Target, the DUF2513 domain-containing protein of Haematobacter missouriensis: MKERRCEAWTCCDSLALPPSLVSRLRWSETMKKDDECFRQLMFELEAGEDWVHYISLDEGDYASEKRYYHALMLADAGALEVSGKHSDHFRIRDQGYTLLAVMRDANAWGKVKAGAKAAGGYGARALLAAAEAYAVARVKQHLGLPLS

Starting design, a 93-residue minibinder: SEEELEREVDSWQFDLETLLALARRDPERYAGLFPAAVRRIAPPGDPEAEALIAYMRDALESGRRLGPRERREFRRIIRAFVRARLERRRAAS

Predicted complex (target, then binder):
């Protein structure tokens, strides 16, 4: 969807939609999860020296909003822990490191994305569940542990 | 080669972190498995294997989450274990 600047002539009697409704429609139309946004965000968090990372929500900046809400989706799924007065401090949980390990291996990442989609799941919760199932099956096979 | 080493270290770190996470969530089922698994594939008394087991046991018993600093330390211990294992394989061929 093209982002447009305000039309040069916003006349009250010719407005099709109020500006606040247009903003809400944009967000409701862009509720899609972006798997590569999840992947890049996790890599960025892993590269940091600190336990806790600040991810600000800059309202009106689409890239900032997309990044912030993807971090919240990962937190809701259990891959990240969110904290702070404004819910803007993030740290990676143990389950998040499992997801990262999958994400670093392009073949594993491809299989996990396909598995989450095939199971009818979408978003961070489905990816995390598929990544954990993949990792558990792999470690049991690699280390000779009982399956299931 | 150093490339082979880092690939093996990546693979081992993936599996050992997964096993540690499983042991934290279900200790009755998984907590005893990582010492047994590591000892199965290492010579008796291998100092790198015992250091790895000790690290994992401490991480599990303390309940501490492994932040970036702790994960780098874990990787260093894993690398020592993997390097010793690769050297033994080359010496046995």
């Amino acid at each position: 969807m093209k982002e447009r600047r305000c039309e040069a002539w916003t006349c009250c009697d010719s407005l099709a939609l109020p500006p606040s409704l247009v903003s809400r429609l944009r967000w409701s139309e862009t509720m899609k999860k972006d798997d590569e946004c999840f992947r890049q965000l996790m890599f960025e968090l892993e590269a940091g020296e600190d336990w806790v990372h600040y991810i600000s929500l800059d309202e009106g900046d689409y890239a900032s909003e997309k990044r912030y809400y993807h971090a919240l989706m990962l937190a809701d799924a259990g891959a990240l822990e969110v904290s702070g007065k404004h819910s803007d401090h993030f740290r990676i949980r143990d389950q998040g490191y499992t997801l990262l390990a999958v994400m670093r291996d392009a073949n594993a990442w491809g299989k996990v994305k396909a598995g989450a989609k095939a199971a009818g799941g979408y978003g961070a919760r489905a990816l995390l569940a598929a990544a954990e199932a993949y990792a558990v099956a792999r470690v049991k096979q690699h280390l000779g542990l009982p399956l299931s | 080669s150093e490339e082979e080493l880092e690939r093996e270290v990546d693979s081992w770190q993936f599996d050992l972190e997964t096993l540690l996470a499983l042991a934290r969530r279900d200790p009755e089922r998984y907590a005893g498995l990582f010492p047994a698994a590591v000892r199965r594939i290492a010579p008796p008394g291998d100092p790198e294997a015992e250091a790895l087991i000790a690290y994992m046991r401490d991480a599990l018993e303390s309940g501490r989450r492994l932040g970036p600093r702790e994960r780098r330390e874990f990787r260093r211990i894993i690398r020592a274990f993997v390097r010793a294992r690769l050297e033994r394989r080359r010496a046995a061929s």

The binder's first helix lay along a largely nonpolar strip of the target that included Ala135, Val139 and Leu143, with Glu132 and Arg138 at its margins. Its fourth helix and the preceding loop faced the target's Glu46, Trp51 and Tyr97. All structures and binding changes were computed, and none was confirmed by measurement. Each mutant was compared with the template, the best design up to that point.

## Mutant 1: R40H, R65L, R71P

Binder Arg40 hydrogen-bonded to the backbone of target Leu143, Arg65 rested on target Trp51, and Arg71 met target Glu46 and Tyr97. The mutant was predicted to underperform the template by far. No reliable complex emerged. Proline lacks a backbone amide hydrogen and may have disrupted helix 4, although it was not tested alone.

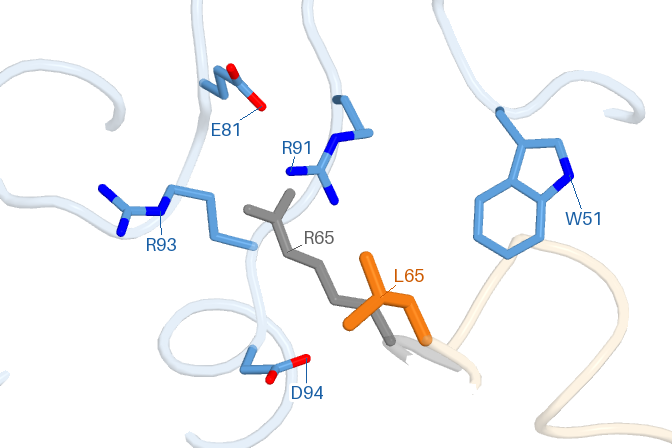
R65L near target Trp51, Arg91 and Asp94, with the old side chain gray, the new one orange and target residues blue. The close-ups each come from a single predicted structure, whose polar contacts are dashed; the text counts only contacts that most of the models share.

## Mutant 2: D15N, L22V, R72K

Binder Asp15 formed a salt bridge with target Arg138 and touched Val139 and His142. Binder Leu22 lay against target Val136, while Arg72 had no lasting partner. Swapping in the new residues gave a weaker predicted binder. Its placement was too uncertain for contacts to explain why.

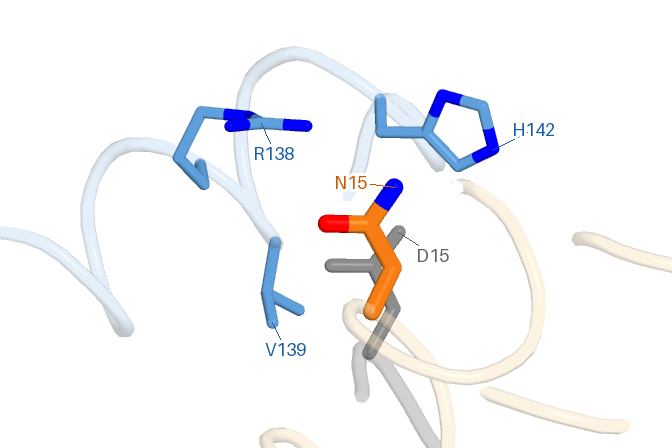
D15N beside target Arg138, Val139 and His142.

## Mutant 3: T18P, R71K

Binder Thr18 sat against target Ala135 and Val139, and Arg71 paired with target Glu46. The computed change in binding was a large decrease, with no dependable pose. Lysine preserved the charge, so the likelier cause was proline distorting the main contact helix.

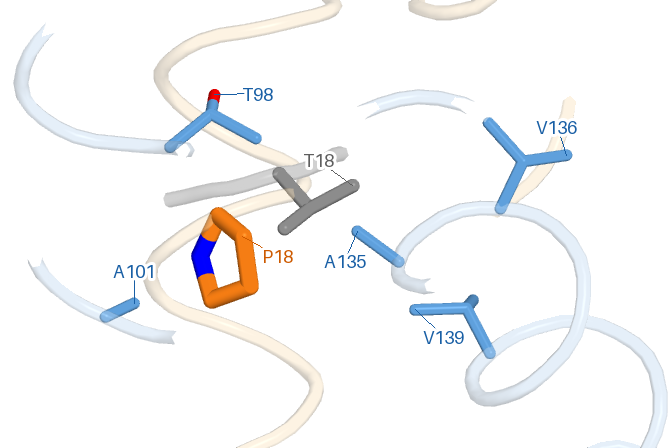
T18P among target Ala135, Val136 and Val139.

## Mutant 4: L22M, R40E

Binder Leu22 covered target Val136, and Arg40 bonded to the backbone of target Leu143. The model expected binding to fall. Met22 only grazed the valine, and Glu40 found no stable partner, probably because a carboxylate cannot donate a hydrogen bond to a carbonyl. Either loss could have mattered.

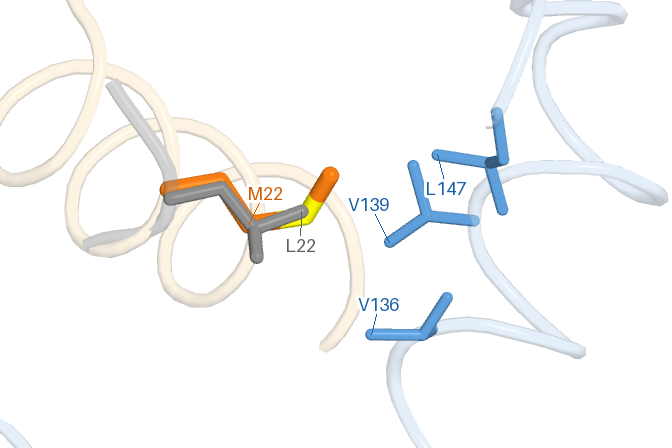
L22M near target Val136, Val139 and Leu147.

## Mutant 5: L19F, L22F, R25K

Binder Leu19 brushed target Val139, Leu143 and Leu145, Leu22 met target Val136, and Arg25 paired with target Glu132. This set ranked below the template in predicted binding. The aromatic rings may have crowded the interface, but no trustworthy pose was available to show it.

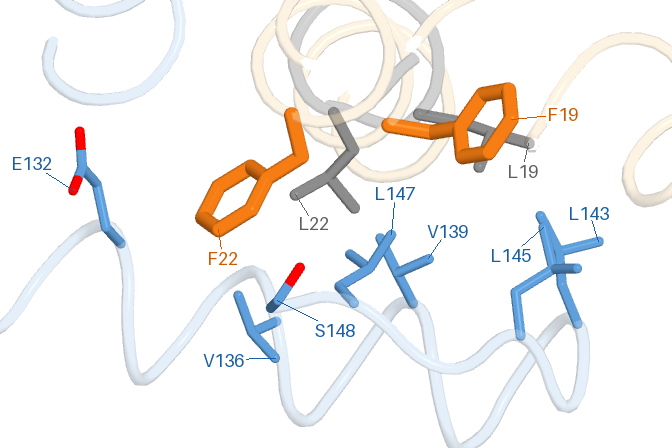
L19F and L22F near target Val136, Val139 and Leu143.

## Mutant 6: D15S

Binder Asp15 bridged to target Arg138, lay against Val139 and hydrogen-bonded to His142. With serine swapped in, predicted binding was stronger, and the mutant became the template.

Ser15 gave up the salt bridge, kept the valine contact and histidine bond, and also reached target Leu143. Binder Ala21 gained contact with target Asp94. A small neutral side chain probably suited this nonpolar neighborhood better, since stripping water from a carboxylate can cost more than an ion pair repays.

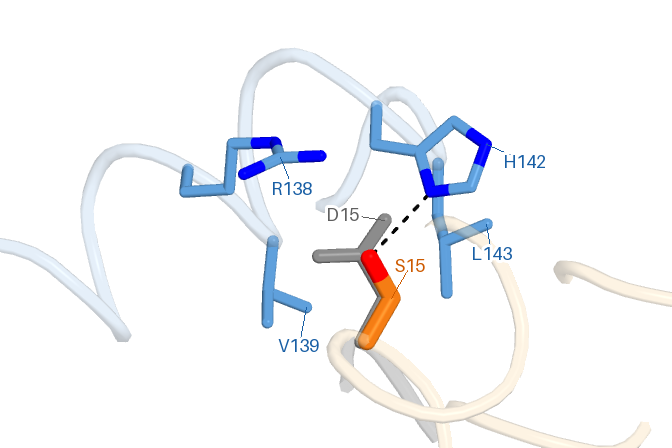
D15S beside target Arg138, Val139, His142 and Leu143.

## Mutant 7: S15D, E50A, E70D

Binder Ser15 touched target Val139, His142 and Leu143, whereas Glu50 and Glu70 had no regular partners. The calculation indicated a decrease in binding. Asp15 recovered the bridge to target Arg138, but binder positions 12, 15 and 37 lost their packing on target Leu143, though Arg40 gained some. This agreed with the preference for serine, allowing for the accompanying mutations.

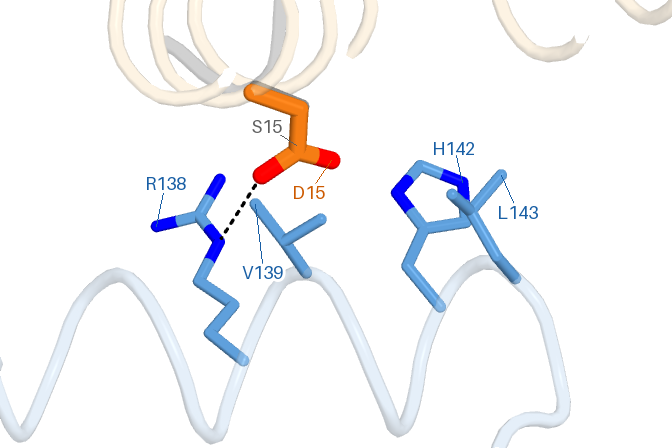
S15D beside target Arg138, Val139, His142 and Leu143.

## Mutant 8: W12T

Binder Trp12 covered target His142 and Leu143. Binding was expected to fall with threonine. Thr12 scarcely reached the histidine and left the leucine, and a new bond from binder Arg40 to the backbone of target Gly144 did not compensate. The position apparently needed a side chain broad enough to span the pair.

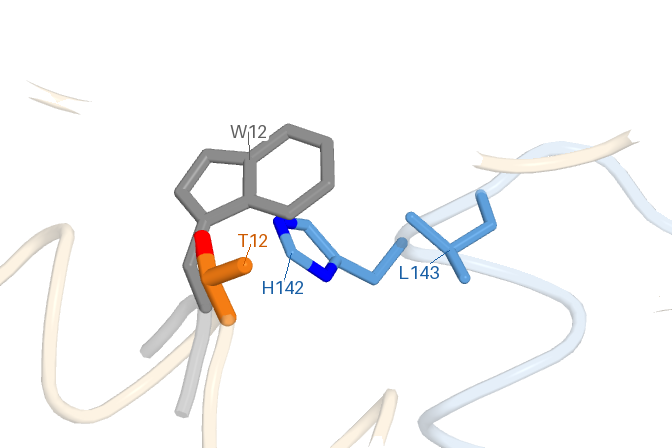
W12T beside target His142 and Leu143.

## Mutant 9: W12Y, R24F, S62T

Binder Trp12 lay on target His142 and Leu143, Arg24 formed a salt bridge with target Asp94, and Ser62 made no persistent contact. The mutant outperformed the template in the prediction and replaced it.

Tyr12 preserved the aromatic cover, and Phe24 lay against target Asp94 without the charge pairing. Binder Glu17 gained a salt bridge to target Arg104, and Pro68 met target Glu46, while Arg71 lost its bridge to that glutamate. The gain could not be assigned to one mutation.

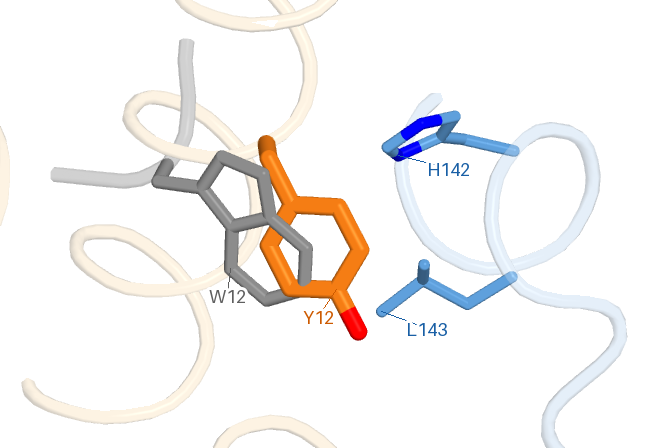
W12Y beside target His142 and Leu143.

## Mutant 10: R29T, G67L, R75N

Binder Arg29 skimmed target Ser148, and Gly67 skimmed target Trp51 and Tyr97. Binder Arg75 paired with target Glu46 while lying against the like-charged Arg104. These swaps left a weaker predicted binder. Leu67 settled on the tryptophan, but Thr29 and Pro68 lost contact, and Asn75 only grazed target Arg104. Losing the Glu46 bridge may have outweighed any relief from repulsion.

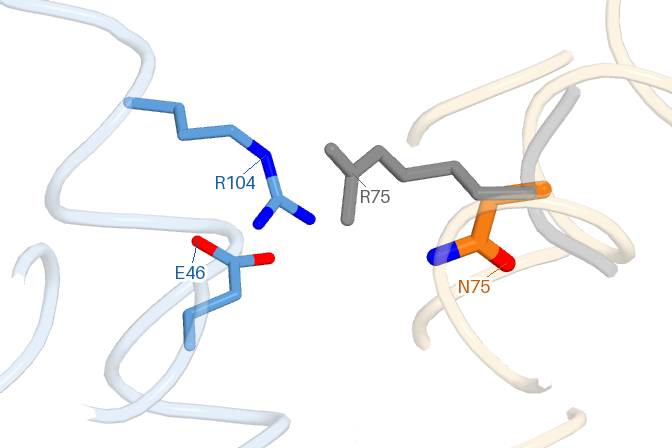
R75N near target Glu46 and Arg104.

## Mutant 11: A37G, P68R

Binder Ala37 lightly touched target Leu143, and Pro68 rested on target Glu46. The modelled change was a decrease in binding. Gly37 remained marginal and Arg68 found no partner. Binder Arg40 shifted from target Leu143 to Gly144, while Arg65 and Arg71 gained salt bridges. Added flexibility at both mutated positions may have offset those gains.

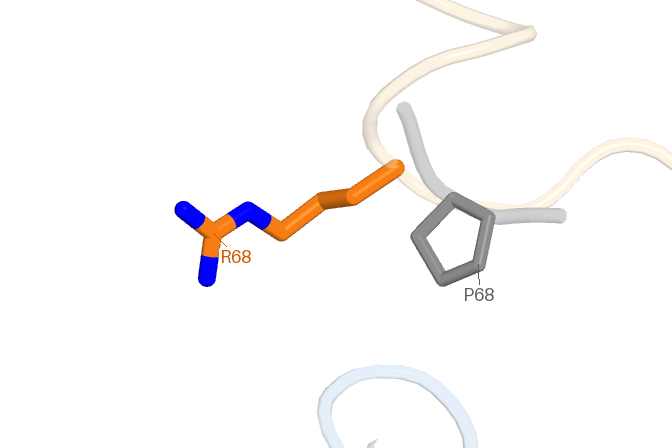
P68R, with the old binder laid onto the new pose and no target residue near enough to be drawn.

## Mutant 12: S11Y, R71M, R72S

Binder Ser11 touched target His142, and Arg71 now met target Asp94 and Tyr97. Binder Arg72 bonded to the target backbone from Glu46 to Gly48 and paired with Glu49. The model expected binding to fall sharply and could not place the binder with confidence. Removing both arginines from this acidic surface was a plausible cause, as was crowding by Tyr11.

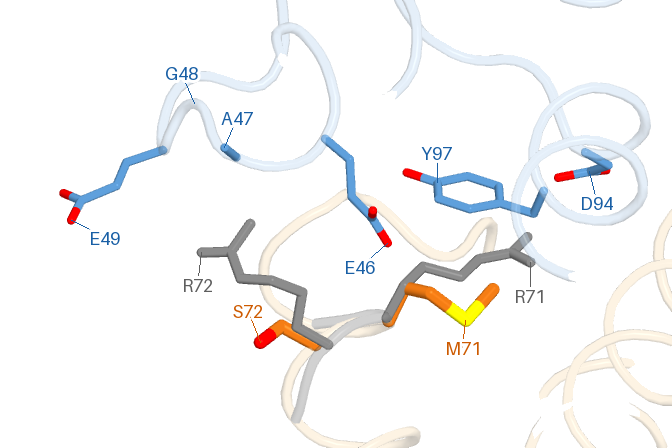
R71M and R72S near target Glu46, Glu49, Asp94 and Tyr97.

## Mutant 13: A21N, R40K

Binder Ala21 hardly reached target Asp94 and Thr98, while Arg40 lay against target Leu143 and bonded to its backbone. The mutant was predicted to outperform the template and was carried forward.

Asn21 rested on target Tyr97 and hydrogen-bonded to Thr98, and Lys40 retained the backbone bond. The amide's extra reach and polarity seemed the likelier source of the gain, though the mutations were not separated.

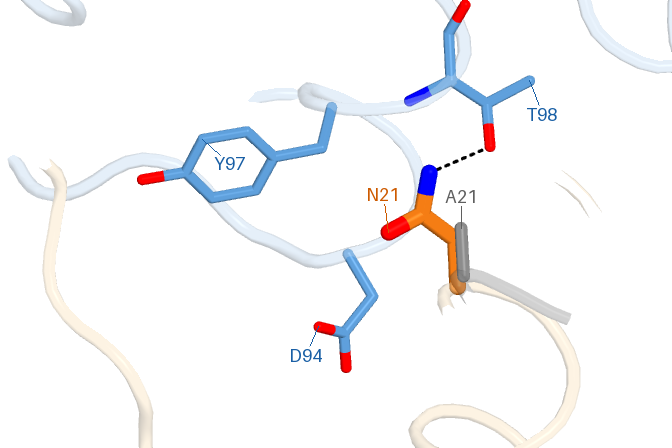
A21N near target Asp94, Tyr97 and Thr98.

## Mutant 14: R65L, L66A

Binder Arg65 lay on target Trp51 near the like-charged Arg91, and Leu66 brushed target Trp51 and Tyr97. With these swaps, predicted binding was about the same, and the template was retained. Leu65 lost contact, as did Arg29, but Ala66 made a backbone hydrogen bond to target Tyr97, and Pro68 met target Asp50 and Trp51. Gains and losses apparently balanced.

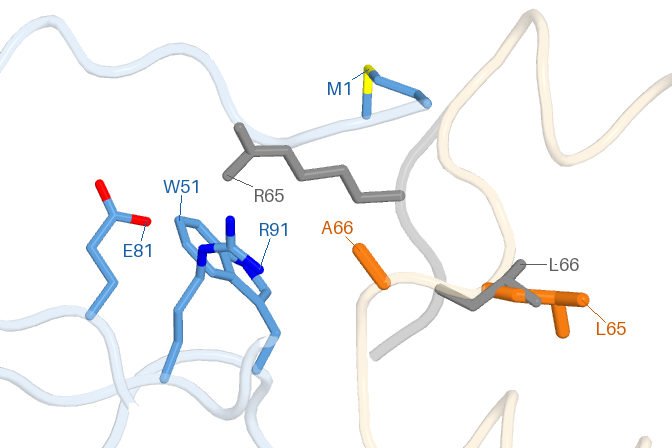
R65L and L66A near target Trp51, Glu81 and Arg91.

## Mutant 15: S15R, R71Q

Binder Ser15 nestled against target Val139, His142 and Leu143, and Arg71 paired with target Asp94. The computed result was a large decrease in binding, without a credible pose. Arg15 would have brought bulk and positive charge close to target Arg138, and Gln71 could not form a salt bridge. Both may have contributed.

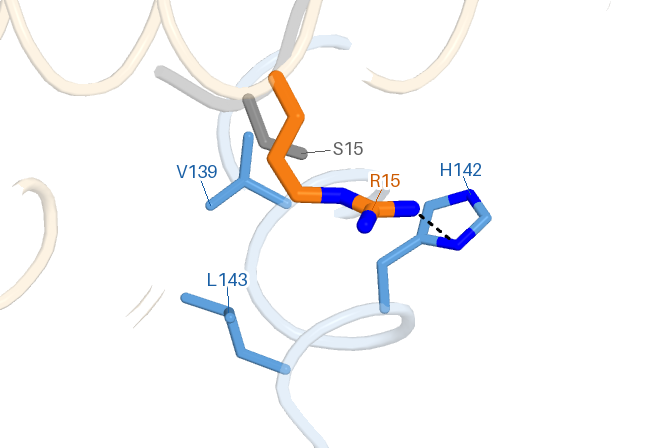
S15R beside target Val139, His142 and Leu143.

## The resulting design

Mutant 13 was the best overall, with a confidently modelled interface and far better predicted binding than the start. It carried W12Y, D15S, A21N, R24F, R40K and S62T.

Final sequence: SEEELEREVDSYQFSLETLLNLAFRDPERYAGLFPAAVRKIAPPGDPEAEALIAYMRDALETGRRLGPRERREFRRIIRAFVRARLERRRAAS

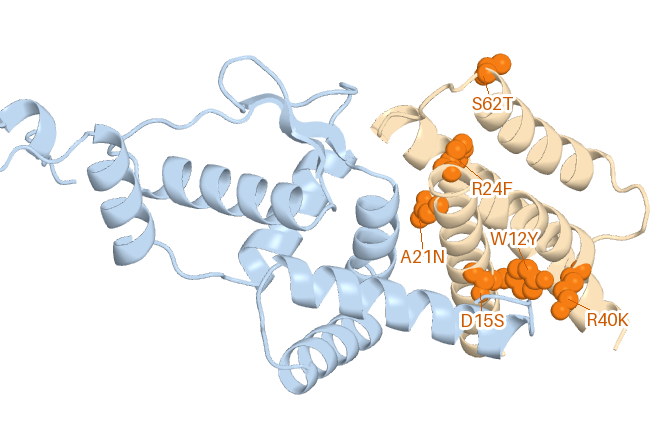
The final complex, with the target pale blue, the binder pale orange and side chains that differ from the start as orange spheres.

The predictions favored an unbroken first helix, with an aromatic residue at 12 over target His142 and Leu143 and a small neutral hydroxyl at 15. Binder Phe14, never varied, lay among target Ala101, Val102 and Tyr134, while Thr18 and Leu19 covered target Val139. Around this core, the favored design placed an amide at 21 for target Thr98 and a basic hydrogen-bond donor at 40 for the Leu143 backbone. Binder Glu17 and Arg25 complemented target Arg104 and Glu132, and Arg71, Arg72 and Arg75 met target Asp94, Glu49 and Glu46, respectively.

The clearest things to avoid were a small residue at 12 and a charged one at 15. On the weaker evidence of combined mutations, the predictions also disfavored proline within the contact helices, replacing Leu22 or Pro68, an acid at 40, and removing the arginines that engaged the target from helix 4.